# Substitutions in a nanobody against a DUF4406 domain

The surface this nanobody covered on its target, a bacterial DUF4406 domain-containing protein, was largely helical, with a loop and some strand alongside. It mixed acidic and basic side chains with hydrophobic ones, including a tryptophan. Every structure and binding outcome described here was computed rather than measured.

The target sequence: MRLYLAGPMTGYPDYNYPAFFAAADALRHAGYTILNPADIGLHPTWTWADYMRVGLDTLTTHAEAVAVLPGWEASRGARLEVRLARRLGLRVHTVFTWHALTPLFIPRRFTWSASAASVARILDSQ

The starting nanobody: QVQLVETGGGLVQPGGSLRLSCTASGFDFSIKLMTWYRQAPGKQRELVAVIGSSGRFTNYTDSVRGRFTISRDNTKNMVYLQMNSLKPEDTAVYYCNVGTSSSWGQGTQVTVSS

Backbone model:
Amino acid sequence: MRLYLAGPMTGYPDYNYPAFFAAADALRHAGYTILNPADIGLHPTWTWADYMRVGLDTLTTHAEAVAVLPGWEASRGARLEVRLARRLGLRVHTVFTWHALTPLFIPRRFTWSASAASVARILDSQ
Amino acid sequence: QVQLVETGGGLVQPGGSLRLSCTASGFDFSIKLMTWYRQAPGKQRELVAVIGSSGRFTNYTDSVRGRFTISRDNTKNMVYLQMNSLKPEDTAVYYCNVGTSSSWGQGTQVTVSS
């Protein structure tokens, strides 16, 4: 199941990339496929619209659902992505909730304890 | 593990054309943004072009806009750079890459000389 990550970047230390990569790692470990906007990298000549065009192209083409990071409600880009996702009928949940939903969406090749350990690491990093 | 193989470089006269190819493996190519970079002798590696995962989004550095075209084939795990109206300033080793990966291929040499 492909999850698109949405969250704030502008105004955060290191554009919040550490939080994006940590969320991606935890959810990939649970068995999800993660579409991570932090993988775009920094492009000094790009406008906000350029980053959004790439992100929206990925969201509309590949995403089956959206995982939101803390602080997404204050992010112009993340709010737009969530609004579009909801209009497309995609589920939108927090990273924590997606991890808790793992048994419903991921075939059982994992023990529940492995999934719980991943959630604990995310919570401890907050 | 990310593997990237660039081909299609060569010697060409000013005004000529070349088509570079990049074969990618070790990751889910169809969902990843791909880039072309180039590095001239004694210079830093610079961005040339970017293509989004669907191929619909593209962006170019100003010096190549209108002359170069990036494209991709997600069924073959390939990205391409069509280079037209080549100039001596385009002489460099060209590299493809994926997202923010630090894994690089050997590159392919493009030389534009009369």

Positions are counted sequentially along each chain, without an antibody numbering scheme. Each trial changed the best design so far, called the parent, and was compared with it.

## Trial 1: S to G at position 53, R to T at position 56

In the binder's CDR2, S53 hydrogen-bonded to the target's H62, while R56 formed a salt bridge with target D57 and a hydrogen bond with T61. When both substitutions were modeled, the complex was greatly destabilized. No reliable pose emerged. Glycine has no hydroxyl and threonine no charge, so either loss could have mattered.

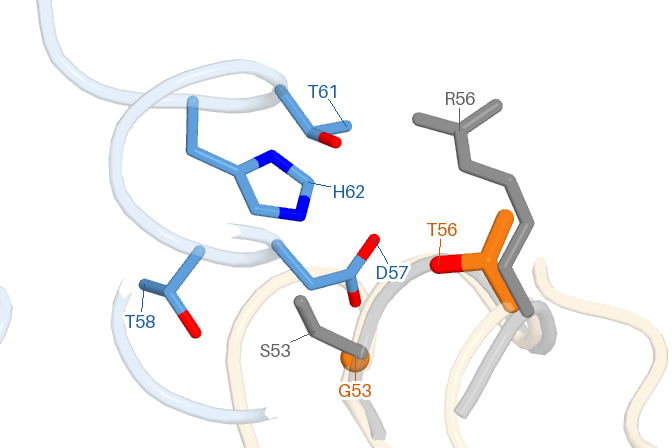
S to G at 53 and R to T at 56, overlaid on the parent's pose near target D57, T58, T61 and H62, with old side chains gray, new ones orange and target residues blue. Dashes in these pictures mark polar contacts in a single prediction; the text counts only contacts that most of the models share.

## Trial 2: K to H at position 32

The binder's K32, in CDR1, made a salt bridge with target D39 and lay near the similarly charged R28. With histidine there, the predicted complex seemed far more loosely bound, and its arrangement was uncertain. Shorter and mostly neutral, histidine probably could not replace the salt bridge.

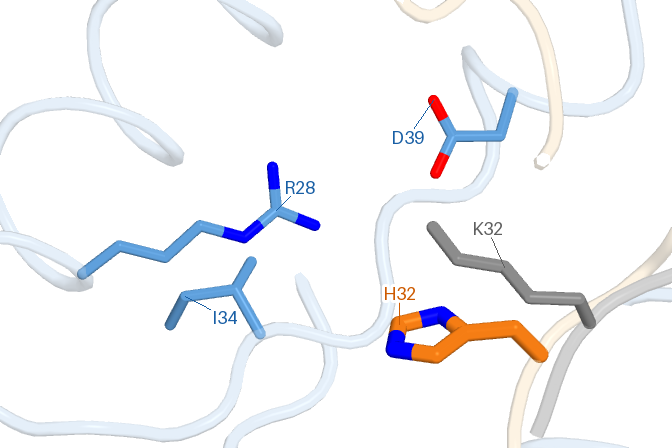
K to H at position 32, with target R28, I34 and D39.

## Trial 3: K to Y at position 32, T to R at position 100

Both binder residues met target D39: K32 through its charge, and T100, in CDR3, through packing and a backbone-to-backbone hydrogen bond. The predicted effect of the pair was much weaker binding. The nanobody found no convincing placement. Tyrosine removed a charge and arginine added bulk, but their effects could not be separated.

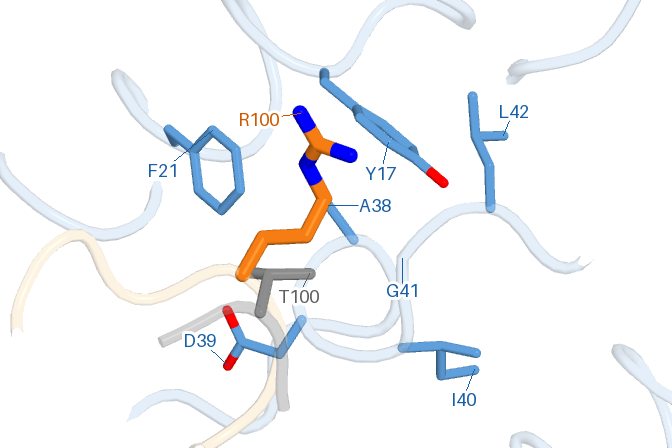
T to R at position 100, with target residues including A38, D39, I40 and G41.

## Trial 4: I to R at position 31, S to P at position 53

The binder's I31, in CDR1, rested against target L35 and H62, and its S53 hydrogen-bonded to that same histidine. With both substitutions, the design ranked far below the parent as a predicted binder. There was no trustworthy pose to inspect. Arginine put a charge in a hydrophobic contact, while proline removed a hydroxyl and constrained the backbone, and either might have disturbed the fit around H62.

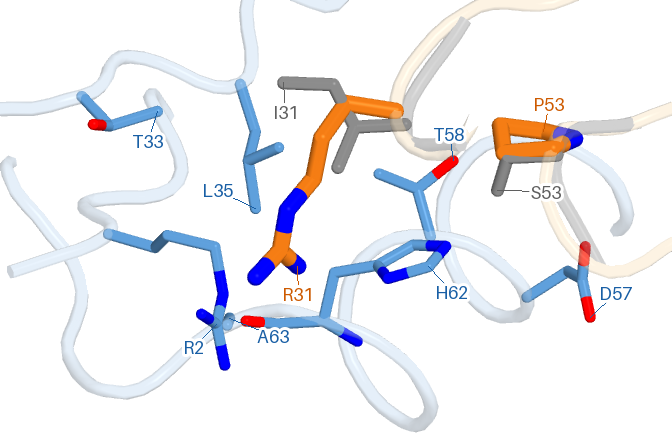
I to R at 31 and S to P at 53, overlaid on the parent's pose near target L35, T58 and H62.

## Trial 5: I to R at position 31

Here arginine alone replaced the isoleucine lying against target L35 and H62. This binder was predicted to underperform the parent badly. Its pose was also unresolved, so the arginine was enough to do damage without the proline. A long, charged side chain probably suited this nonpolar contact poorly, especially with the target's R2 nearby.

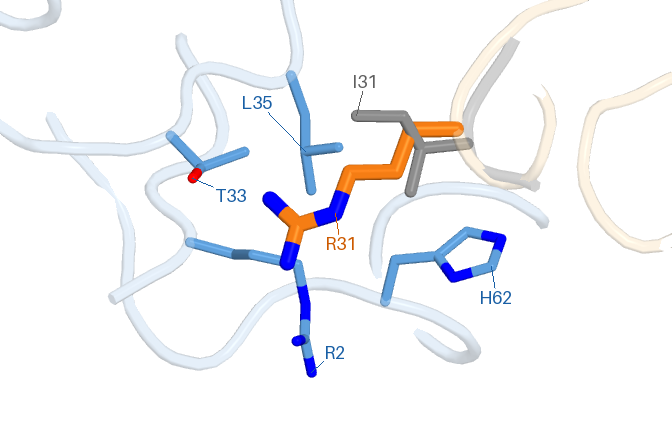
I to R at position 31, overlaid on the parent's pose near target R2, T33, L35 and H62.

## Trial 6: F to Y at position 57, T to S at position 100

The binder's F57, in CDR2, nestled among target W46, D50, R53 and V54, while its T100 lay against D39. The computed change in binding was a large decrease, with no dependable pose. Both substitutions were chemically modest, adding a hydroxyl and removing a methyl group, and the parent's contacts did not reveal which mattered.

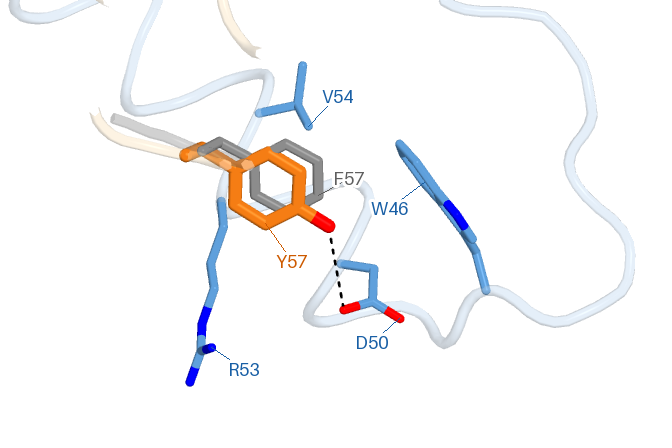
F to Y at position 57, with target W46, D50, R53 and V54.

## Trial 7: S to D at position 54, F to L at position 57

The binder's S54 hydrogen-bonded to target D57 and touched T61, and its F57 covered the patch around target V54. When the two substitutions were modeled, the complex was strongly destabilized and its geometry left in doubt. An aspartate facing target D57 would be expected to repel it, although the leucine may also have contributed.

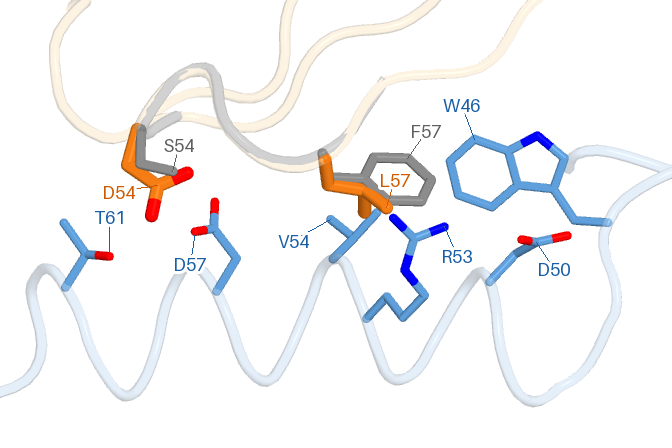
S to D at 54 and F to L at 57, overlaid on the parent's pose near target W46, V54, D57 and T61.

## Trial 8: R to Q at position 56

The binder's R56 reached both D57 and T61 on the target. With glutamine in its place, the modeled complex seemed much more loosely bound. No clear binding mode remained. Glutamine can donate hydrogen bonds but is shorter and uncharged, which suggested that the salt bridge to D57 helped hold this parent in place.

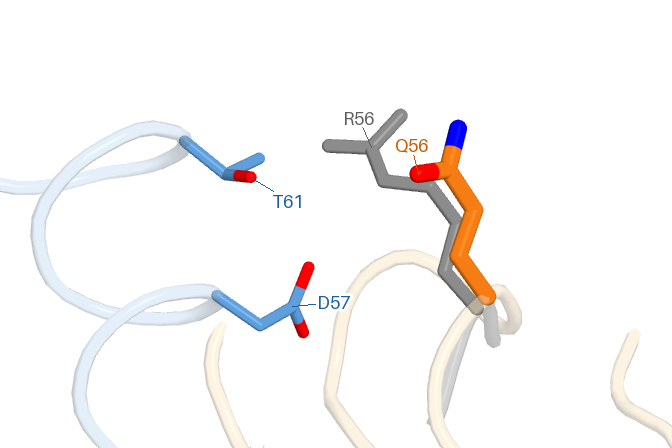
R to Q at position 56, with target D57 and T61.

## Trial 9: F to G at position 57

This substitution removed the binder's ring from among target W46, D50, R53 and V54. The expected effect was far weaker binding, and the nanobody could not be placed with confidence. Glycine offers no side chain to cover that patch and may also have loosened CDR2. The starting design remained the parent.

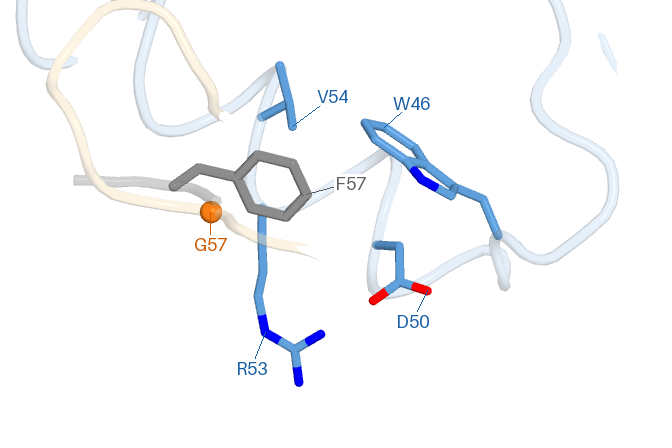
F to G at position 57, with target W46, D50, R53 and V54.

## Trial 10: V to F at position 50

The binder's V50, in CDR2, touched only target W46. With phenylalanine there, the design ranked above the parent as a predicted binder.

The ring reached target I40, H43 and V54 as well as W46, probably filling hydrophobic space that valine had left open. The rest of the interface shifted too. Binder L33 gained contact with target D39, and binder F57 traded target W46 for D57. The K32 salt bridge and T100 backbone hydrogen bond to target D39 both disappeared, a cost the new packing apparently outweighed. This design became the parent.

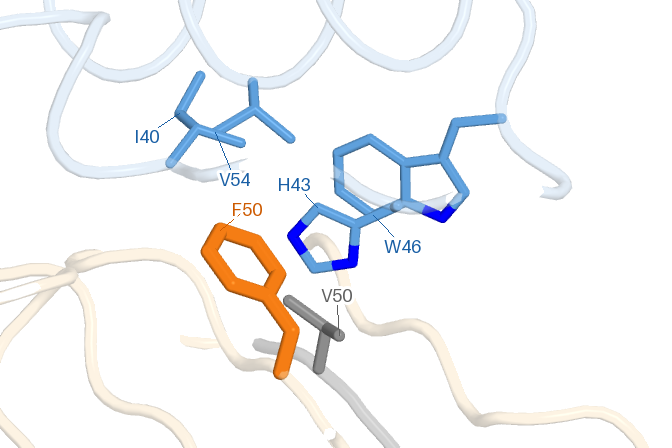
V to F at position 50, with target I40, H43, W46 and V54.

## Trial 11: S to M at position 30

In this parent, the binder's S30, in CDR1, only grazed target H62. The methionine variant was predicted to roughly match the parent. M30 hydrogen-bonded to H62 through its backbone, and binder F57 touched target W46 and D50 while leaving D57. A backbone bond needs no particular side chain, which may explain why methionine added little. It was not kept.

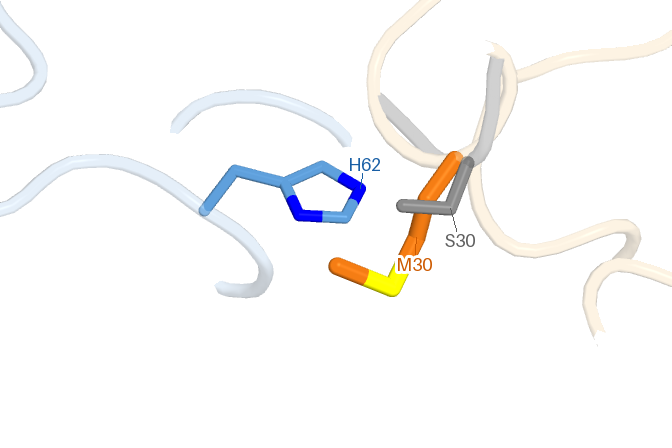
S to M at position 30, with target H62.

## Trial 12: F to H at position 50, N to Q at position 59

The binder's F50 lay among target I40, H43, W46 and V54, and its N59 both touched and hydrogen-bonded to W46. The predicted change in binding was a steep drop, without a credible pose. Histidine made the ring polar and glutamine lengthened the amide side chain, so either could have upset the fit around W46.

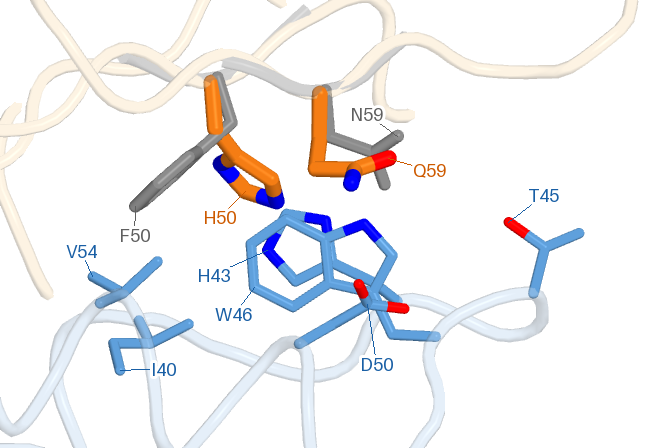
F to H at 50 and N to Q at 59, overlaid on the parent's pose near target I40, H43, W46 and V54.

## Trial 13: F to W at position 50

Tryptophan replaced the binder's phenylalanine between target I40, H43, W46 and V54. When this was modeled, the complex was severely destabilized, and no placement was convincing. Since phenylalanine had improved on valine, the space seemed to have a size limit that the double ring exceeded.

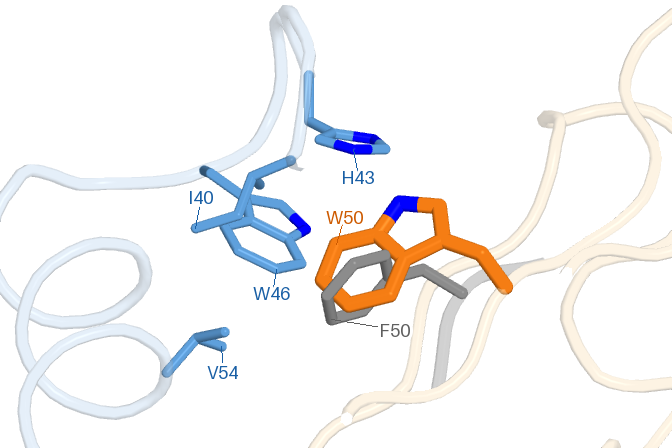
F to W at position 50, with target I40, H43, W46 and V54.

## Trial 14: S to T at position 53

The binder's S53 offered its hydroxyl to target H62. With threonine, the predicted complex seemed much more tightly bound.

T53 kept that hydrogen bond and added one to target T58. Next door, binder S54 gained a backbone hydrogen bond to target D57, while binder F57 exchanged D57 for target W46 and D50. Threonine's branching methyl group may have steadied the hydroxyl and the loop in a useful orientation. The substitution was carried forward alongside F50.

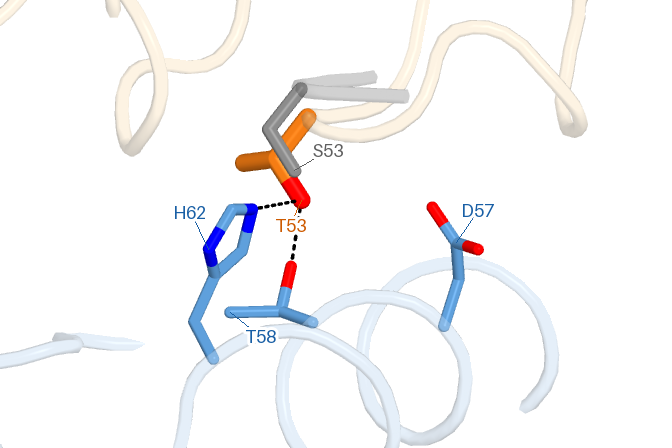
S to T at position 53, with target D57, T58 and H62.

## Trial 15: F to Q at position 50, T to R at position 100

The binder's F50 sat in the hydrophobic patch by target W46, and its T100 leaned on D39. The computed effect of replacing both was much weaker binding, with the pose undetermined. Glutamine seemed a poor fit for that patch, but the arginine had also appeared in an earlier unfavorable pair, so neither could be singled out.

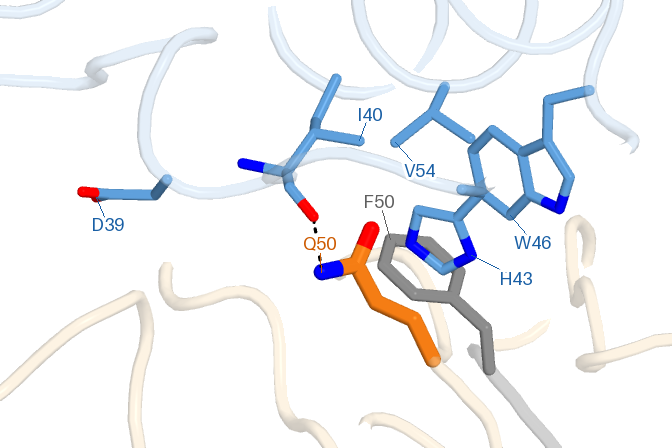
F to Q at position 50, with target D39, I40, H43, W46 and V54.

## Trial 16: T to Q at position 100

The binder's T100 touched only target D39. With glutamine, the design ranked alongside the parent as a predicted binder. Q100 hydrogen-bonded to the backbone of target D39 and I40 and lay against D39 and G41. Those bonds may only have repaid the cost of shedding water and ordering a longer side chain. Threonine stayed.

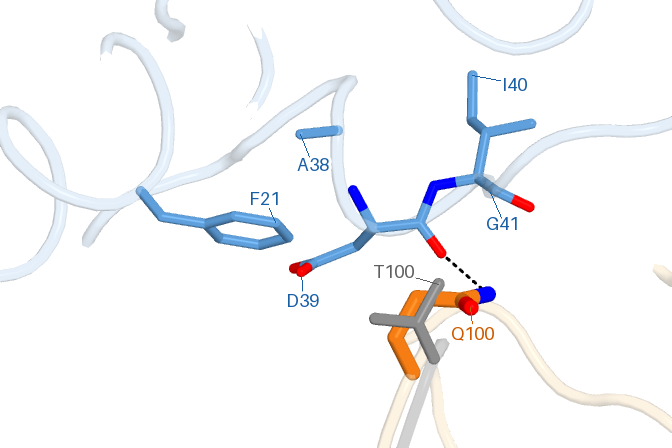
T to Q at position 100, with target A38, D39, I40 and G41.

## Trial 17: R to G at position 56

The binder's R56 still paired with target D57 and hydrogen-bonded to T61. The glycine variant was predicted to underperform the parent. G56 made no lasting contact with the target, so the lost polar bonds were the likely cause. The penalty was milder than glutamine's had been, perhaps because F50 and T53 now supported the interface.

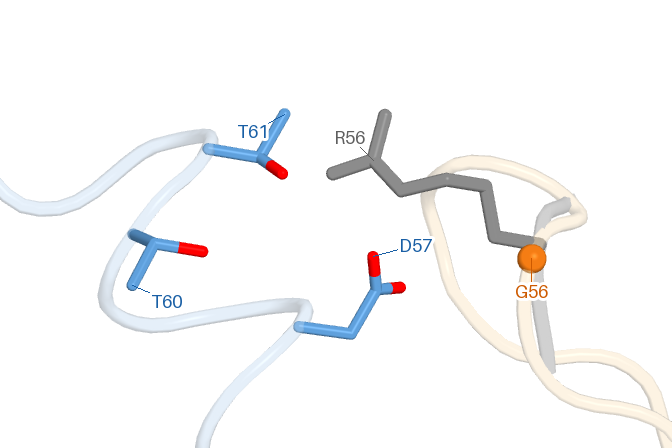
R to G at position 56, with target D57, T60 and T61.

## Trial 18: F to V at position 57, G to E at position 99

The binder's F57 covered target W46, D50, R53 and V54, while its G99, in CDR3, just brushed D39. The predicted change in binding was an increase.

V57 kept target R53 and V54, gave up W46 and D50, and picked up D57. E99 lay against target D39 despite their shared negative charge, and binder F50 lost touch with target H43. These contacts did not clearly explain the gain, and neither substitution was tested alone. Both were carried forward.

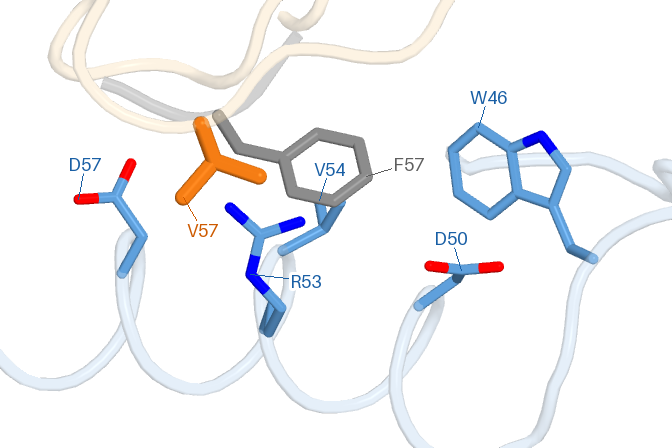
F to V at position 57, with target W46, D50, R53, V54 and D57.

## Trial 19: T to D at position 53

The binder's T53 hydrogen-bonded to target T58 and H62 and rested on the histidine. When aspartate was modeled there, the complex was greatly destabilized. The aspartate kept both hydrogen bonds and even packed against T58, but it brought a negative charge close to target D57, and binder S54 lost its backbone bond to that residue. Repulsion probably outweighed the preserved bonds, and threonine was retained.

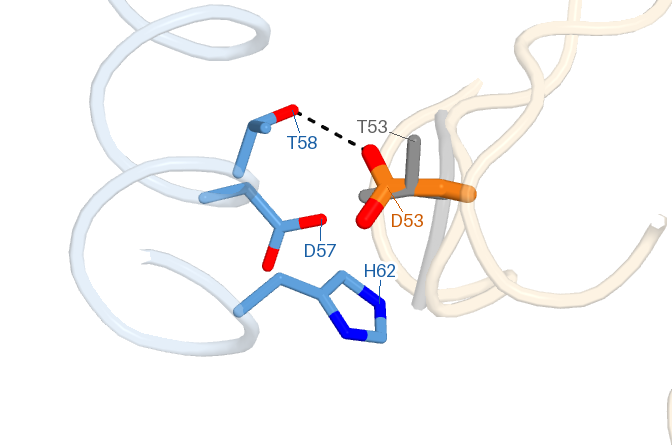
T to D at position 53, with target D57, T58 and H62.

## What this target wants from a binder

The best design came from trial 18. It carried V to F at position 50, S to T at position 53, F to V at position 57 and G to E at position 99. It was predicted to bind far better than the starting nanobody, with a confidently modeled interface.

Its sequence: QVQLVETGGGLVQPGGSLRLSCTASGFDFSIKLMTWYRQAPGKQRELVAFIGTSGRVTNYTDSVRGRFTISRDNTKNMVYLQMNSLKPEDTAVYYCNVETSSSWGQGTQVTVSS

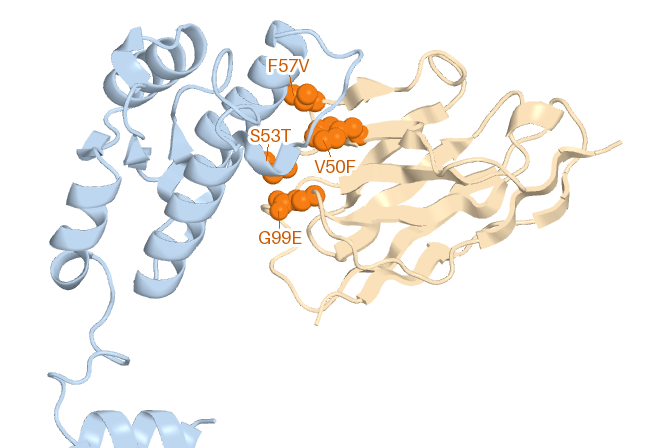
The whole final complex, with the target pale blue, the binder pale orange and the side chains that differ from the start as orange spheres.

The predictions favor an interface built around CDR2. Binder position 50 did best with phenylalanine against target I40, W46 and V54, where valine seemed too small and tryptophan too large. Position 53 did best with threonine, whose neutral hydroxyl bonded to target T58 and H62. Binder S54 hydrogen-bonded to target D57, and N59 packed against W46. Position 57 appeared to need a hydrophobic side chain, though valine served when accompanied by E99. Arginine was preferred at 56, even though it was not among the final model's contacts.

In CDR1, the predictions favor keeping isoleucine at 31 against target L35 and H62. Lysine beat histidine at 32 in the starting design, although its salt bridge later vanished. Positions 30 and 100 each tolerated a longer, uncharged side chain without benefit.

The predictions argue against negative charge near target D57, arginine at binder position 31, and glycine at 56 or 57. They also give no reason to pursue hydrogen bonds for their own sake, since the ones added at positions 30 and 100 left computed binding about the same.